The target is the STAS/SEC14 domain-containing protein from unclassified Luteimonas, with this sequence: MFNVIRVAPDRVDVEIGGRFDREAMAGLIDAFVEAADGIEGGTMLYRVRDVDLPTFGAVAVEFSRLPALLRAVRRFDRIAVIADALWIRSLAELEGLLMPGVEVRGFTPECAGDGQAWLRAR
The binder is a nanobody, numbered sequentially along the chain, and the first reference is: QVQLVESGGGLVQAGGSLRLSCAASGSNFRILDVGWYRQAPGKQREVVATSNRYGIPQYADSVKGRFTISRDNDKNTVDLQMNNLKPEDTADYYCRALVITSNGRYNVYWGQGTQVTVSS

Structure prediction before any mutation:
């Protein structure tokens, strides 16, 4: 399942959890692209909670959606990734290094407050 | 919560026409993107026609010139006019809508589907 909320004119919050299949990924990307519309220099909180994590099969669904997704991500200056698993936080930060103009940082759920403060500080 | 209900399916001879309608109901929502998808037995669901938040339509190559999507934002309906139907158009047709609710939440909803059968 997923949850996408435009909580402010320049802020989008995303949460994923539970079983996450190809249809859920397609819906998430479409919802995110729409939620990001009109944002320039925004921030995003991206939380992974209690999830059977998406497989690499979800990446295959993203190829047809990839151009729109990349354009939407570039509307954000900072993305805080809240996840318990180190490898998720590390992959997110690596992907952020490949996207000029976007800073991505990982935080544990216990440090989610630090992530939110970092988003506000920009 | 939003519900989508399709109607207008049925059996038609090749060369005939059908008009599908999708009605969205719920409280405090607005439709952004909406479209018609279809699934033939044993095949993956595929896009047929979409209308984005600005009302700009897009069509699958296989239906261009034969199908027309239209939407009425006041009635929260999306119609698909299907002309010059062919046996290969036989499928279950589904309405899909991306909506925003008044709390700022974005969701995707699917209808239950309506069957279209085109006989030769």
């Amino acid at each position: 399942m997923f949850n996408v909320i435009r909580v402010a004119p320049d802020r989008v919050d995303v949460e994923i959890g539970g079983r996450f299949d190809r249809e859920a990924m397609a819906g998430l990307i479409d919802a995110f692209v729409e939620a990001a519309d009109g944002i320039e220099g925004g921030t995003m909180l991206y939380r992974v909670r209690d999830v059977d994590l998406p497989t690499f099969g979800a990446v295959a669904v993203e190829f047809s959606r990839l151009p729109a997704l990349l354009r939407a991500v570039r509307r954000f200056d900072r993305i805080a990734v809240i996840a318990d698993a180190l490898w998720i936080r590390s992959l997110a930060e690596l992907e952020g290094l490949l996207m000029p103009g976007v800073e991505v940082r990982g935080f544990t759920p216990e440090c989610a407050g630090d992530g939110q403060a970092w988003l506000r500080a920009r | 919560q939003v519900q989508l209900v399709e109607s207008g399916g049925g059996l038609v001879q090749a060369g005939g026409s059908l008009r599908l309608s999708c009605a969205a109901s719920g409280s405090n929502f607005r439709i952004l993107d909406v479209g018609w998808y279809r699934q033939a037995p044993g095949k993956q669901r595929e896009v047929v026609a979409t209308s984005n938040r600005y009302g700009i339509p897009q069509y699958a190559d296989s239906v261009k010139g034969r199908f027309t999507i239209s939407r009425d934002n006041d009635k929260n309906t999306v119609d698909l006019q299907m002309n010059n139907l062919k046996p290969e158009d036989t499928a279950d047709y589904y309405c899909r809508a991306l909506v925003i609710t008044s709390n700022g939440r974005y969701n995707v909803y699917w209808g239950q589907g309506t069957q279209v059968t085109v006989s030769s």
Every structure and every binding outcome here is computed from modelled complexes of the two proteins, not measured.

Q: We're thinking about Leu98Tyr plus Tyr106His, both in the binder's CDR3. Leu98 packs against the target's Asp30, Ala31 and Glu34. Tyr106 packs on the target's Val4, Ala31, Glu34 and Ala35, and its backbone hydrogen-bonds with Val4. Worth it?

A: Probably not; binding is predicted to fall a long way. The model no longer settles on a trustworthy placement for the nanobody, so no new contacts can be read. One likely factor is that histidine is smaller and more polar than the tyrosine it replaces, but the pair can't be separated. The reference stays as it was.

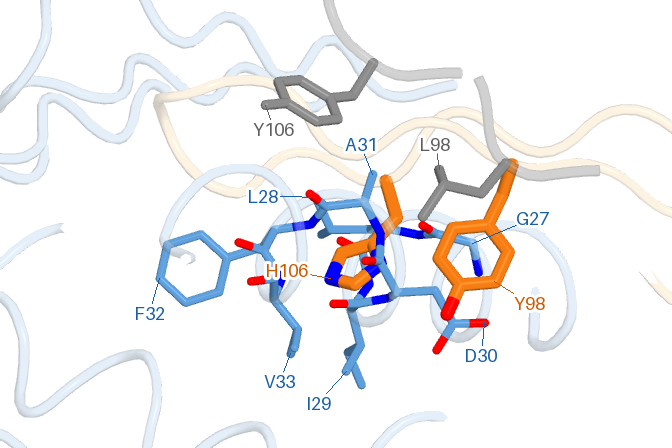
Leu98Tyr and Tyr106His laid onto the earlier design's pose, near target residues Gly27 to Val33, with old side chains gray, new ones orange and the target's residues blue. Each close-up shows one of several predicted models, with close polar atoms joined by dashes; the text goes by what most predictions agree on, which may be fewer bonds.

Q: Is the Arg53Lys, Leu98Arg mutant predicted to be the better binder? Arg53, in CDR2, forms salt bridges with the target's Glu34 and Asp37; Leu98 makes the packing contacts we have just met.

A: No, it is predicted to be much worse, again without a reliable pose. Lysine keeps the positive charge at 53, so loss of charge there can't be the explanation. Perhaps the trouble is swapping a greasy leucine for a charged arginine at 98, but the two substitutions arrive together. The reference is unchanged.

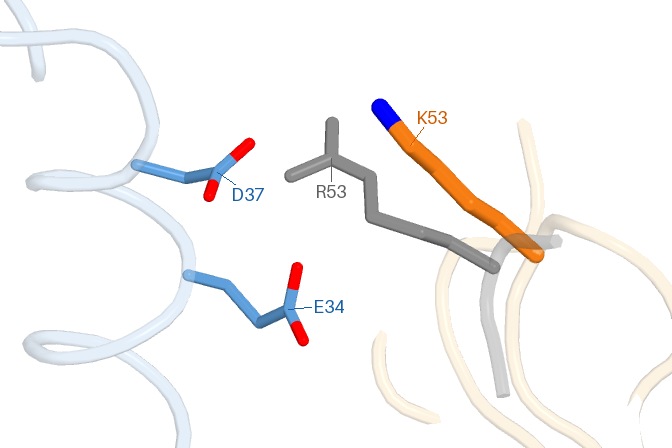
Arg53Lys laid onto the earlier design's pose, with the target's Glu34 and Asp37.

Q: So if I introduce Asp33Asn, in CDR1, does binding go down? Asp33 makes no steady contact with the target.

A: No, it is predicted to go up. Asn33 now hydrogen-bonds to the target's Glu34. The likely reason is charge: aspartate and glutamate are both negative and repel, while asparagine is neutral and can share a hydrogen bond. This is a single substitution, so the predicted gain is its own. Asn33 joins the reference.

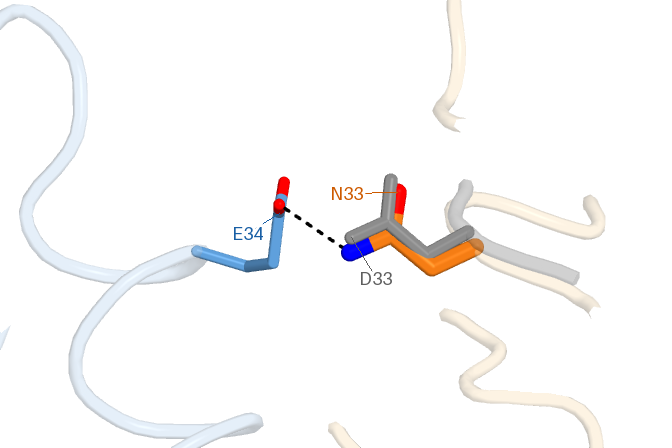
Asp33Asn, with the target's Glu34.

Q: True or false: with Gly104Asp, in CDR3, the nanobody no longer binds the target as well as the reference. Gly104 offers no side chain, only a backbone hydrogen bond with the target's Arg6.

A: False; it is predicted to bind about equally well. The backbone bond survives, the new side chain packs on Arg6, and Leu98 picks up packing on the target's Asp30. An acid beside an arginine is a sensible match of charges, yet the added contacts bring no clear predicted benefit. The substitution is not carried forward.

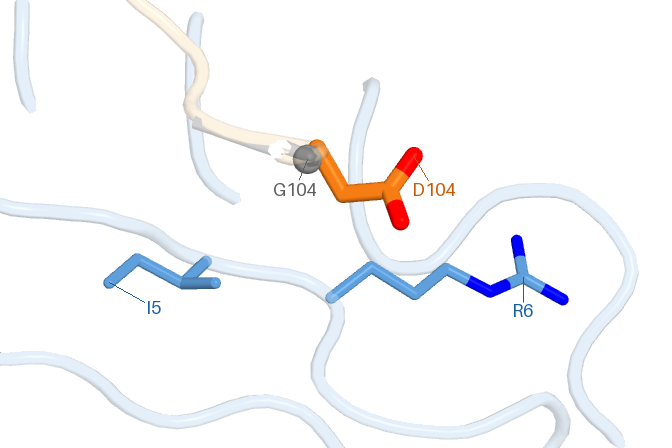
Gly104Asp, with the target's Ile5 and Arg6.

Q: Are Tyr106Phe and Val108Phe together likely to strengthen binding? Tyr106 still has its packing and its backbone bond to Val4, and Val108, also in CDR3, packs on the target's Gly27.

A: No, they probably weaken it severely, and the predicted pose is lost. Phenylalanine is much larger than valine, so crowding near Gly27 is a fair suspicion. The mutant doesn't tell us how much Tyr106Phe contributes. The reference holds.

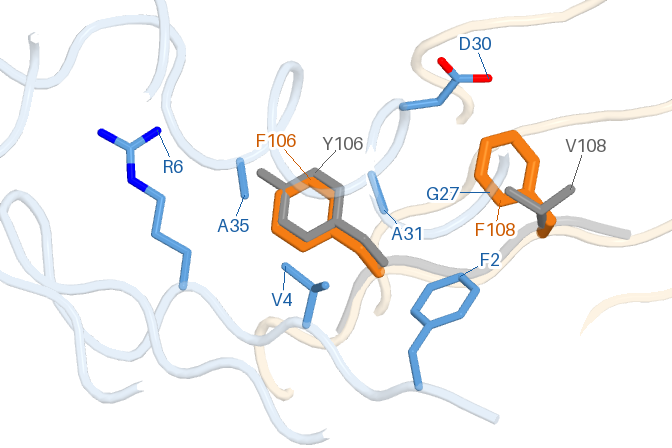
Tyr106Phe and Val108Phe, with the target's Phe2, Val4, Arg6, Gly27, Asp30, Ala31 and Ala35.

Q: Now we're thinking about Gly104Asp again, this time with Pro57Leu in CDR2. Pro57 has no steady target contact, and Gly104 has its backbone bond to Arg6. Worth it?

A: Probably, yes; a gain in binding is predicted. Leu57 still touches nothing steadily on the target. Asp104 keeps the backbone bond, Leu98 gains packing on Asp30, and the binder's Arg96 loses a salt bridge with the target's Glu23. Gly104Asp alone is predicted to be neutral against this same reference, so the gain seems to need Pro57Leu, but the contacts don't show why. Both substitutions are carried forward.

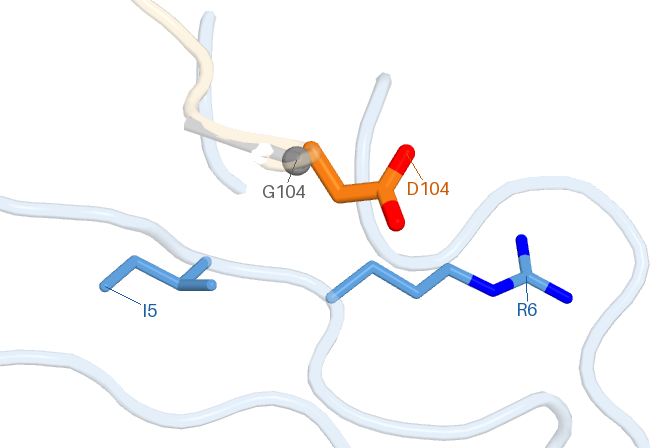
Gly104Asp from the mutant that also carries Pro57Leu, with the target's Ile5 and Arg6.

Q: Is the Asn28Ser, Ile100Val, Asn103Lys, Arg105Ile mutant predicted to be the better binder? Asn28 in CDR1 and Ile100 in CDR3 have no steady target contact. Asn103 only grazes the target's Ile5, while Arg105 packs on Ile5 and hydrogen-bonds to Asn3.

A: Yes, it is predicted to be better. Ile105 gives up the bond to Asn3 but still packs on Ile5, and Lys103 touches as lightly as before. Nearby, Asp104 now packs on Arg6, and the binder's Asn107 packs on the target's Phe2. Greasy isoleucine against isoleucine is a plausible help, though four substitutions share the credit. All four enter the reference.

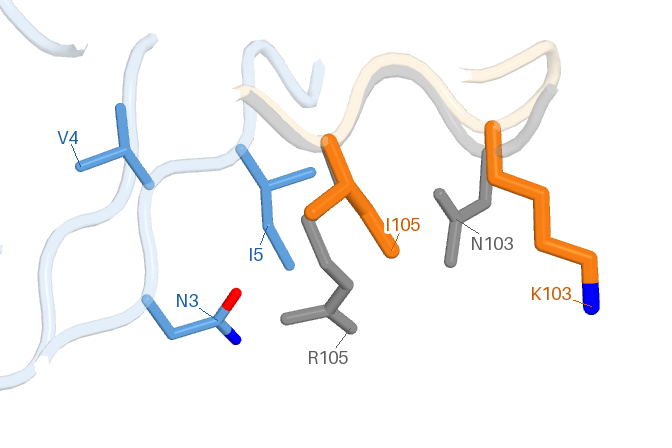
Arg105Ile and Asn103Lys, with the target's Asn3, Val4 and Ile5.

Q: So if I introduce Arg53Val, does binding go down? Arg53 now has salt bridges with Glu34 and Asp37, a side-chain hydrogen bond to the backbone of Glu34, and packing on Asp37.

A: Yes, it is predicted to drop sharply. Val53 makes only slight contact with Glu34, and Asn107 loses its packing on Phe2. Valine has no charge to offer two acidic residues, which probably accounts for much of the fall. Since nothing else is changed, this is a clean test. Arg53 stays.

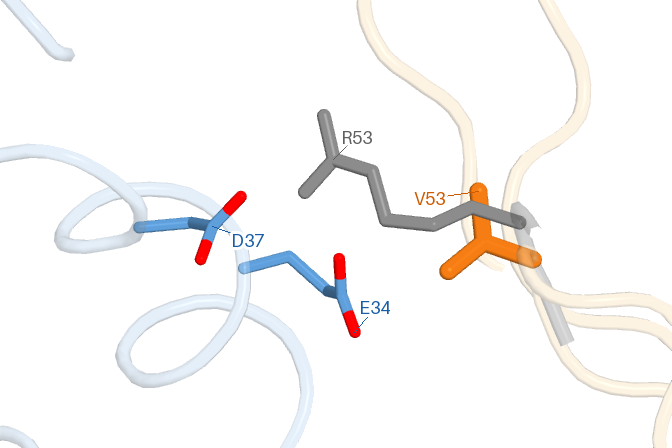
Arg53Val, with the target's Glu34 and Asp37.

Q: True or false: with Val100Ile, Asp104Gly, Ile105Arg and Tyr106Phe, the nanobody no longer binds as well as the reference. Val100 touches nothing steadily; Asp104 has its backbone bond to Arg6 and packs there; Ile105 packs on Ile5; Tyr106 has its usual packing and backbone bond.

A: True, it is predicted to bind less well. Phe106 keeps every listed contact of Tyr106, and Arg105 regains the hydrogen bond to Asn3. What disappears is side-chain packing on Arg6 and Asn107's packing on Phe2. Glycine has no acidic side chain to set beside Arg6, a possible part of the loss. The reference stands.

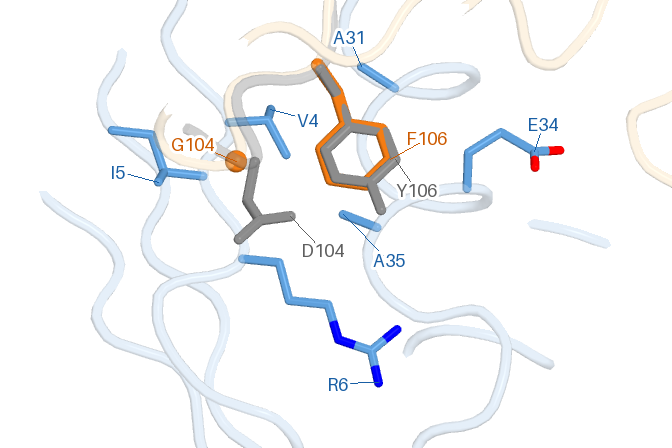
Tyr106Phe and Asp104Gly, with the target's Val4, Ile5, Arg6, Ala31, Glu34 and Ala35.

Q: Are Asn33Asp, Lys103Asn, Asp104Gly and Ile105Arg together likely to strengthen binding? Asn33 hydrogen-bonds to Glu34, Lys103 grazes Ile5, Asp104 bonds to and packs on Arg6, and Ile105 packs on Ile5.

A: No, they probably weaken it. Asp33 now puts a negative charge close to the target's negative Glu34, a likely penalty. Arg105 bonds to Asn3 again, but packing on Arg6 and on Phe2 is gone. The four can't be ranked against each other, and none is kept.

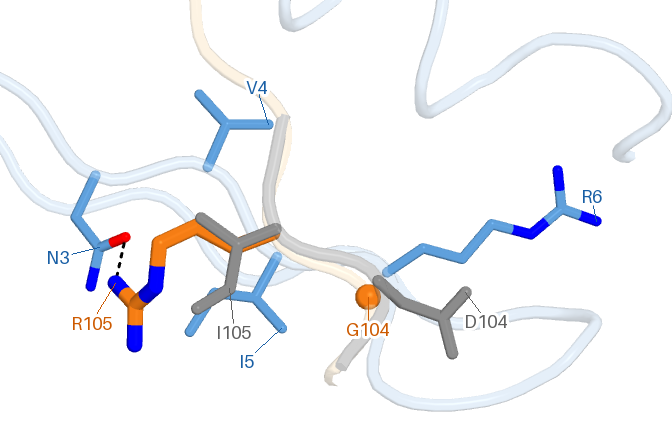
Ile105Arg and Asp104Gly, with the target's Asn3, Val4, Ile5 and Arg6.

Q: We're thinking about Tyr54Ala, Lys103Asp, Tyr106Trp and Asn107Leu. Tyr54, in CDR2, hydrogen-bonds to the target's Asp37. Lys103 barely meets Ile5, Tyr106 has its packing and backbone bond, and Asn107 packs on Phe2. Worth it?

A: Probably not; a large fall in binding is predicted, with no dependable pose. Alanine can't replace the hydrogen bond from Tyr54's side chain, which may be one cause among several. The reference is unchanged.

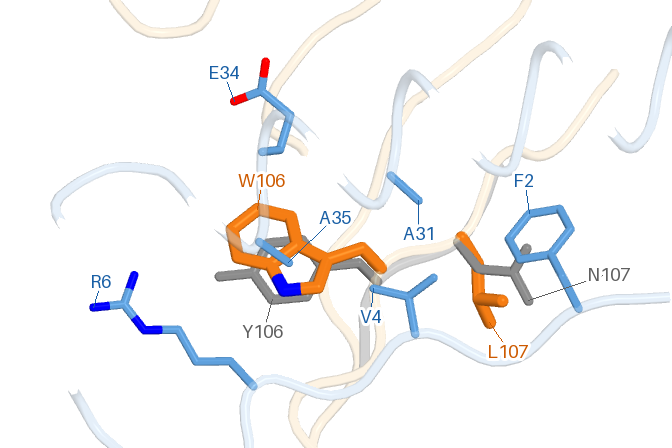
Tyr106Trp and Asn107Leu laid onto the earlier design's pose, with the target's Phe2, Val4, Arg6, Ala31, Glu34 and Ala35.

Q: Is the Arg96Asn, Lys103Arg mutant predicted to be the better binder? Arg96, in CDR3, forms a salt bridge with the target's Asp30, although the target's like-charged Arg65 is close by. Lys103 grazes Ile5.

A: No, it is predicted to be far worse. Asn96 has no steady target contact, while Arg103 touches Ile5 as lightly as lysine did. Arg53's packing on Asp37 and Asn107's on Phe2 also go. Neutral asparagine can't form the salt bridge to Asp30, the likeliest reason. Neither substitution is kept.

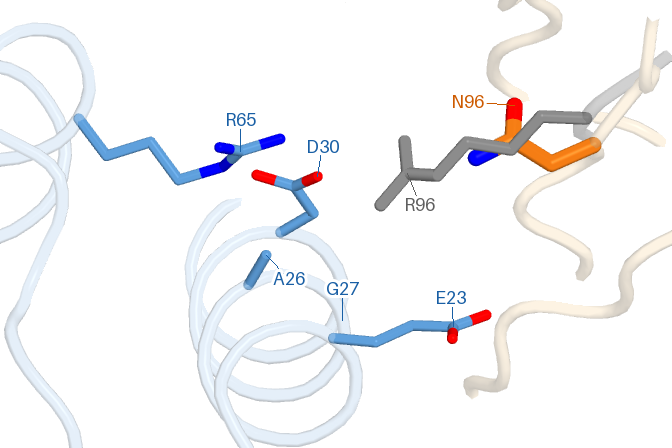
Arg96Asn, with the target's Glu23, Ala26, Gly27, Asp30 and Arg65.

Q: So if I introduce Asp104Thr and Asn107Gly, does binding go down? Asp104 packs on Arg6 and bonds to it through the backbone; Asn107 packs on Phe2.

A: Yes, it is predicted to drop. Thr104 keeps the backbone bond but not the packing, and Gly107 has no steady contact. Threonine lacks the negative charge that suits Arg6, and glycine has no side chain to lay on Phe2; either could matter. The reference stays.

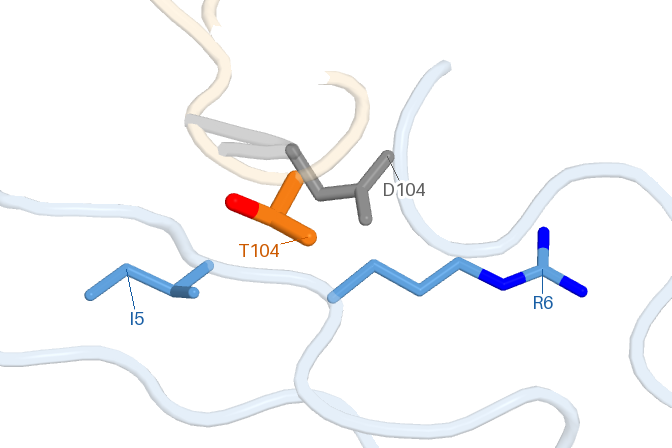
Asp104Thr, with the target's Ile5 and Arg6.

Q: True or false: with Leu32Glu and Arg53Thr, the nanobody no longer binds as well as the reference. Leu32, in CDR1, meets Glu34 only slightly, whereas Arg53 holds Glu34 and Asp37 with its salt bridges.

A: True, it is predicted to bind far less well, and the pose is no longer credible. The pair removes a positive charge and adds a negative one near acidic target residues, so repulsion is the probable reason. Both are dropped.

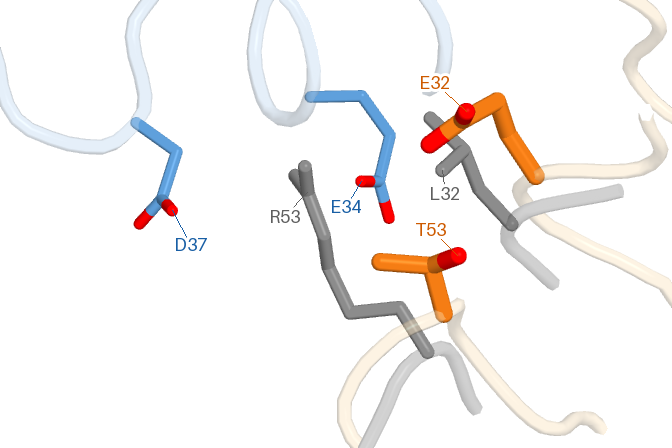
Arg53Thr and Leu32Glu, with the target's Glu34 and Asp37.

Q: Are Arg96Lys, Asp104Glu, Tyr106Val and Asn107Met together likely to strengthen binding? Arg96 pairs with Asp30, Asp104 sits on Arg6, Tyr106 packs along the target's helix and Val4, and Asn107 lies on Phe2.

A: No, they probably weaken it greatly, and no pose can be trusted. Two of the swaps preserve charge, so the loss of tyrosine's large aromatic ring at 106 is a reasonable suspect, though not an isolated one. The reference holds.

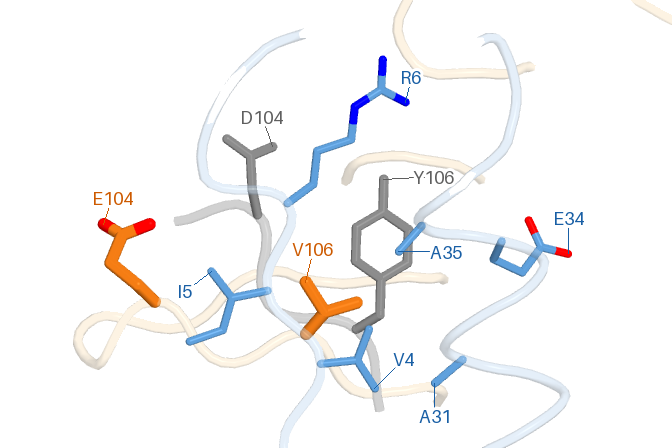
Tyr106Val and Asp104Glu, with the target's Val4, Ile5, Arg6, Ala31, Glu34 and Ala35.

Q: We're thinking about Tyr54Trp, Leu98Phe, Lys103Leu and Val108Ile. Tyr54 bonds to Asp37, Leu98 packs on Asp30 and Glu34, Lys103 grazes Ile5, and Val108 packs on Gly27. Worth it?

A: Probably not; binding is predicted to fall heavily, and the placement becomes unreliable. Three of the new side chains are bulkier than the old, so a poorer fit is possible, but nothing here singles out a culprit. None is carried forward.

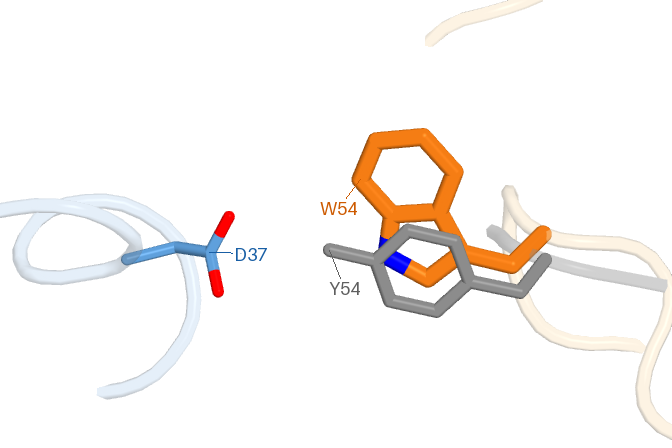
Tyr54Trp laid onto the earlier design's pose, with the target's Asp37.

Q: Is the Arg96Tyr, Tyr106Ile mutant predicted to be the better binder? Arg96 has its salt bridge with Asp30, and Tyr106 its packing on Val4, Ala31, Glu34 and Ala35.

A: No, it is predicted to be much worse, with no firm pose. Tyrosine lacks arginine's positive charge, so the pairing with Asp30 can't be kept; the change at 106 may add to the damage. The reference remains in place.

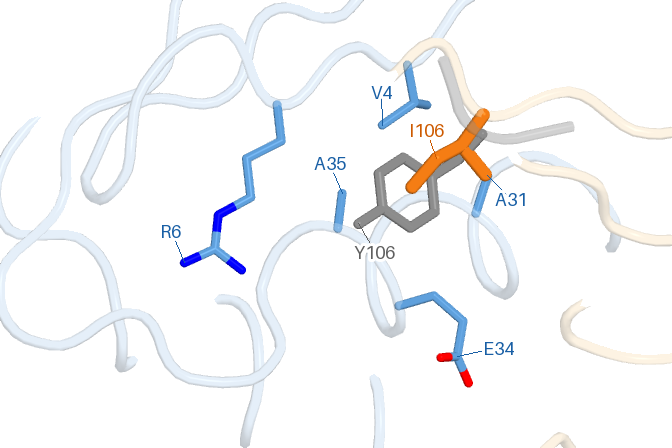
Tyr106Ile, with the target's Val4, Arg6, Ala31, Glu34 and Ala35.

The overall best is therefore the reference carrying Asn28Ser, Asp33Asn, Pro57Leu, Ile100Val, Asn103Lys, Gly104Asp and Arg105Ile, predicted to bind far better than the starting nanobody: QVQLVESGGGLVQAGGSLRLSCAASGSSFRILNVGWYRQAPGKQREVVATSNRYGILQYADSVKGRFTISRDNDKNTVDLQMNNLKPEDTADYYCRALVVTSKDIYNVYWGQGTQVTVSS

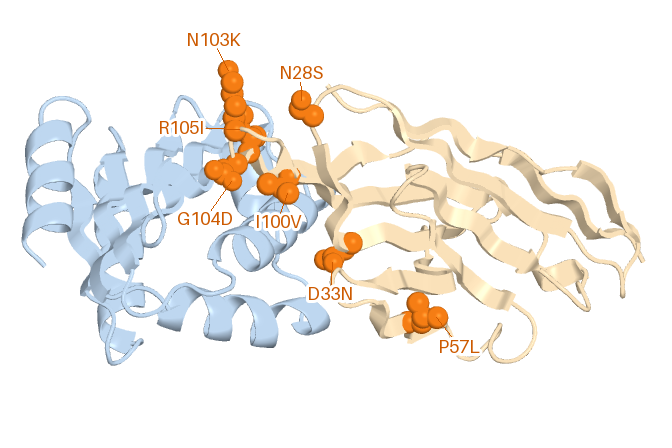
The whole final complex, with the target pale blue, the binder pale orange and the side chains that differ from the start shown as orange spheres.

So what does this target want from a binder? It presents acidic residues, Glu23, Asp30, Glu34 and Asp37, beside a strand running from Phe2 to Arg6. The predictions favor positive charge facing the acids: arginine at 53, where valine alone is costly, and arginine at 96, where every replacement comes in a losing group. They favor neutral asparagine at 33 over aspartate, and discourage new negative charge near Glu34.

Against the strand and the neighbouring helix, they favor tyrosine at 106. All five alternatives fall in losing groups, though phenylalanine keeps the contacts in one of them. Leucine at 98, valine at 108, tyrosine at 54 and asparagine at 107 also look best left alone, with the same doubt about shared blame. Isoleucine at 105 suits Ile5, and aspartate at 104 suits Arg6, but aspartate alone is predicted to be neutral. Leucine at 57 appears to help without touching the target, for reasons the contacts don't reveal. Trp110, in the framework, packs on and hydrogen-bonds to Glu23, and is never varied here.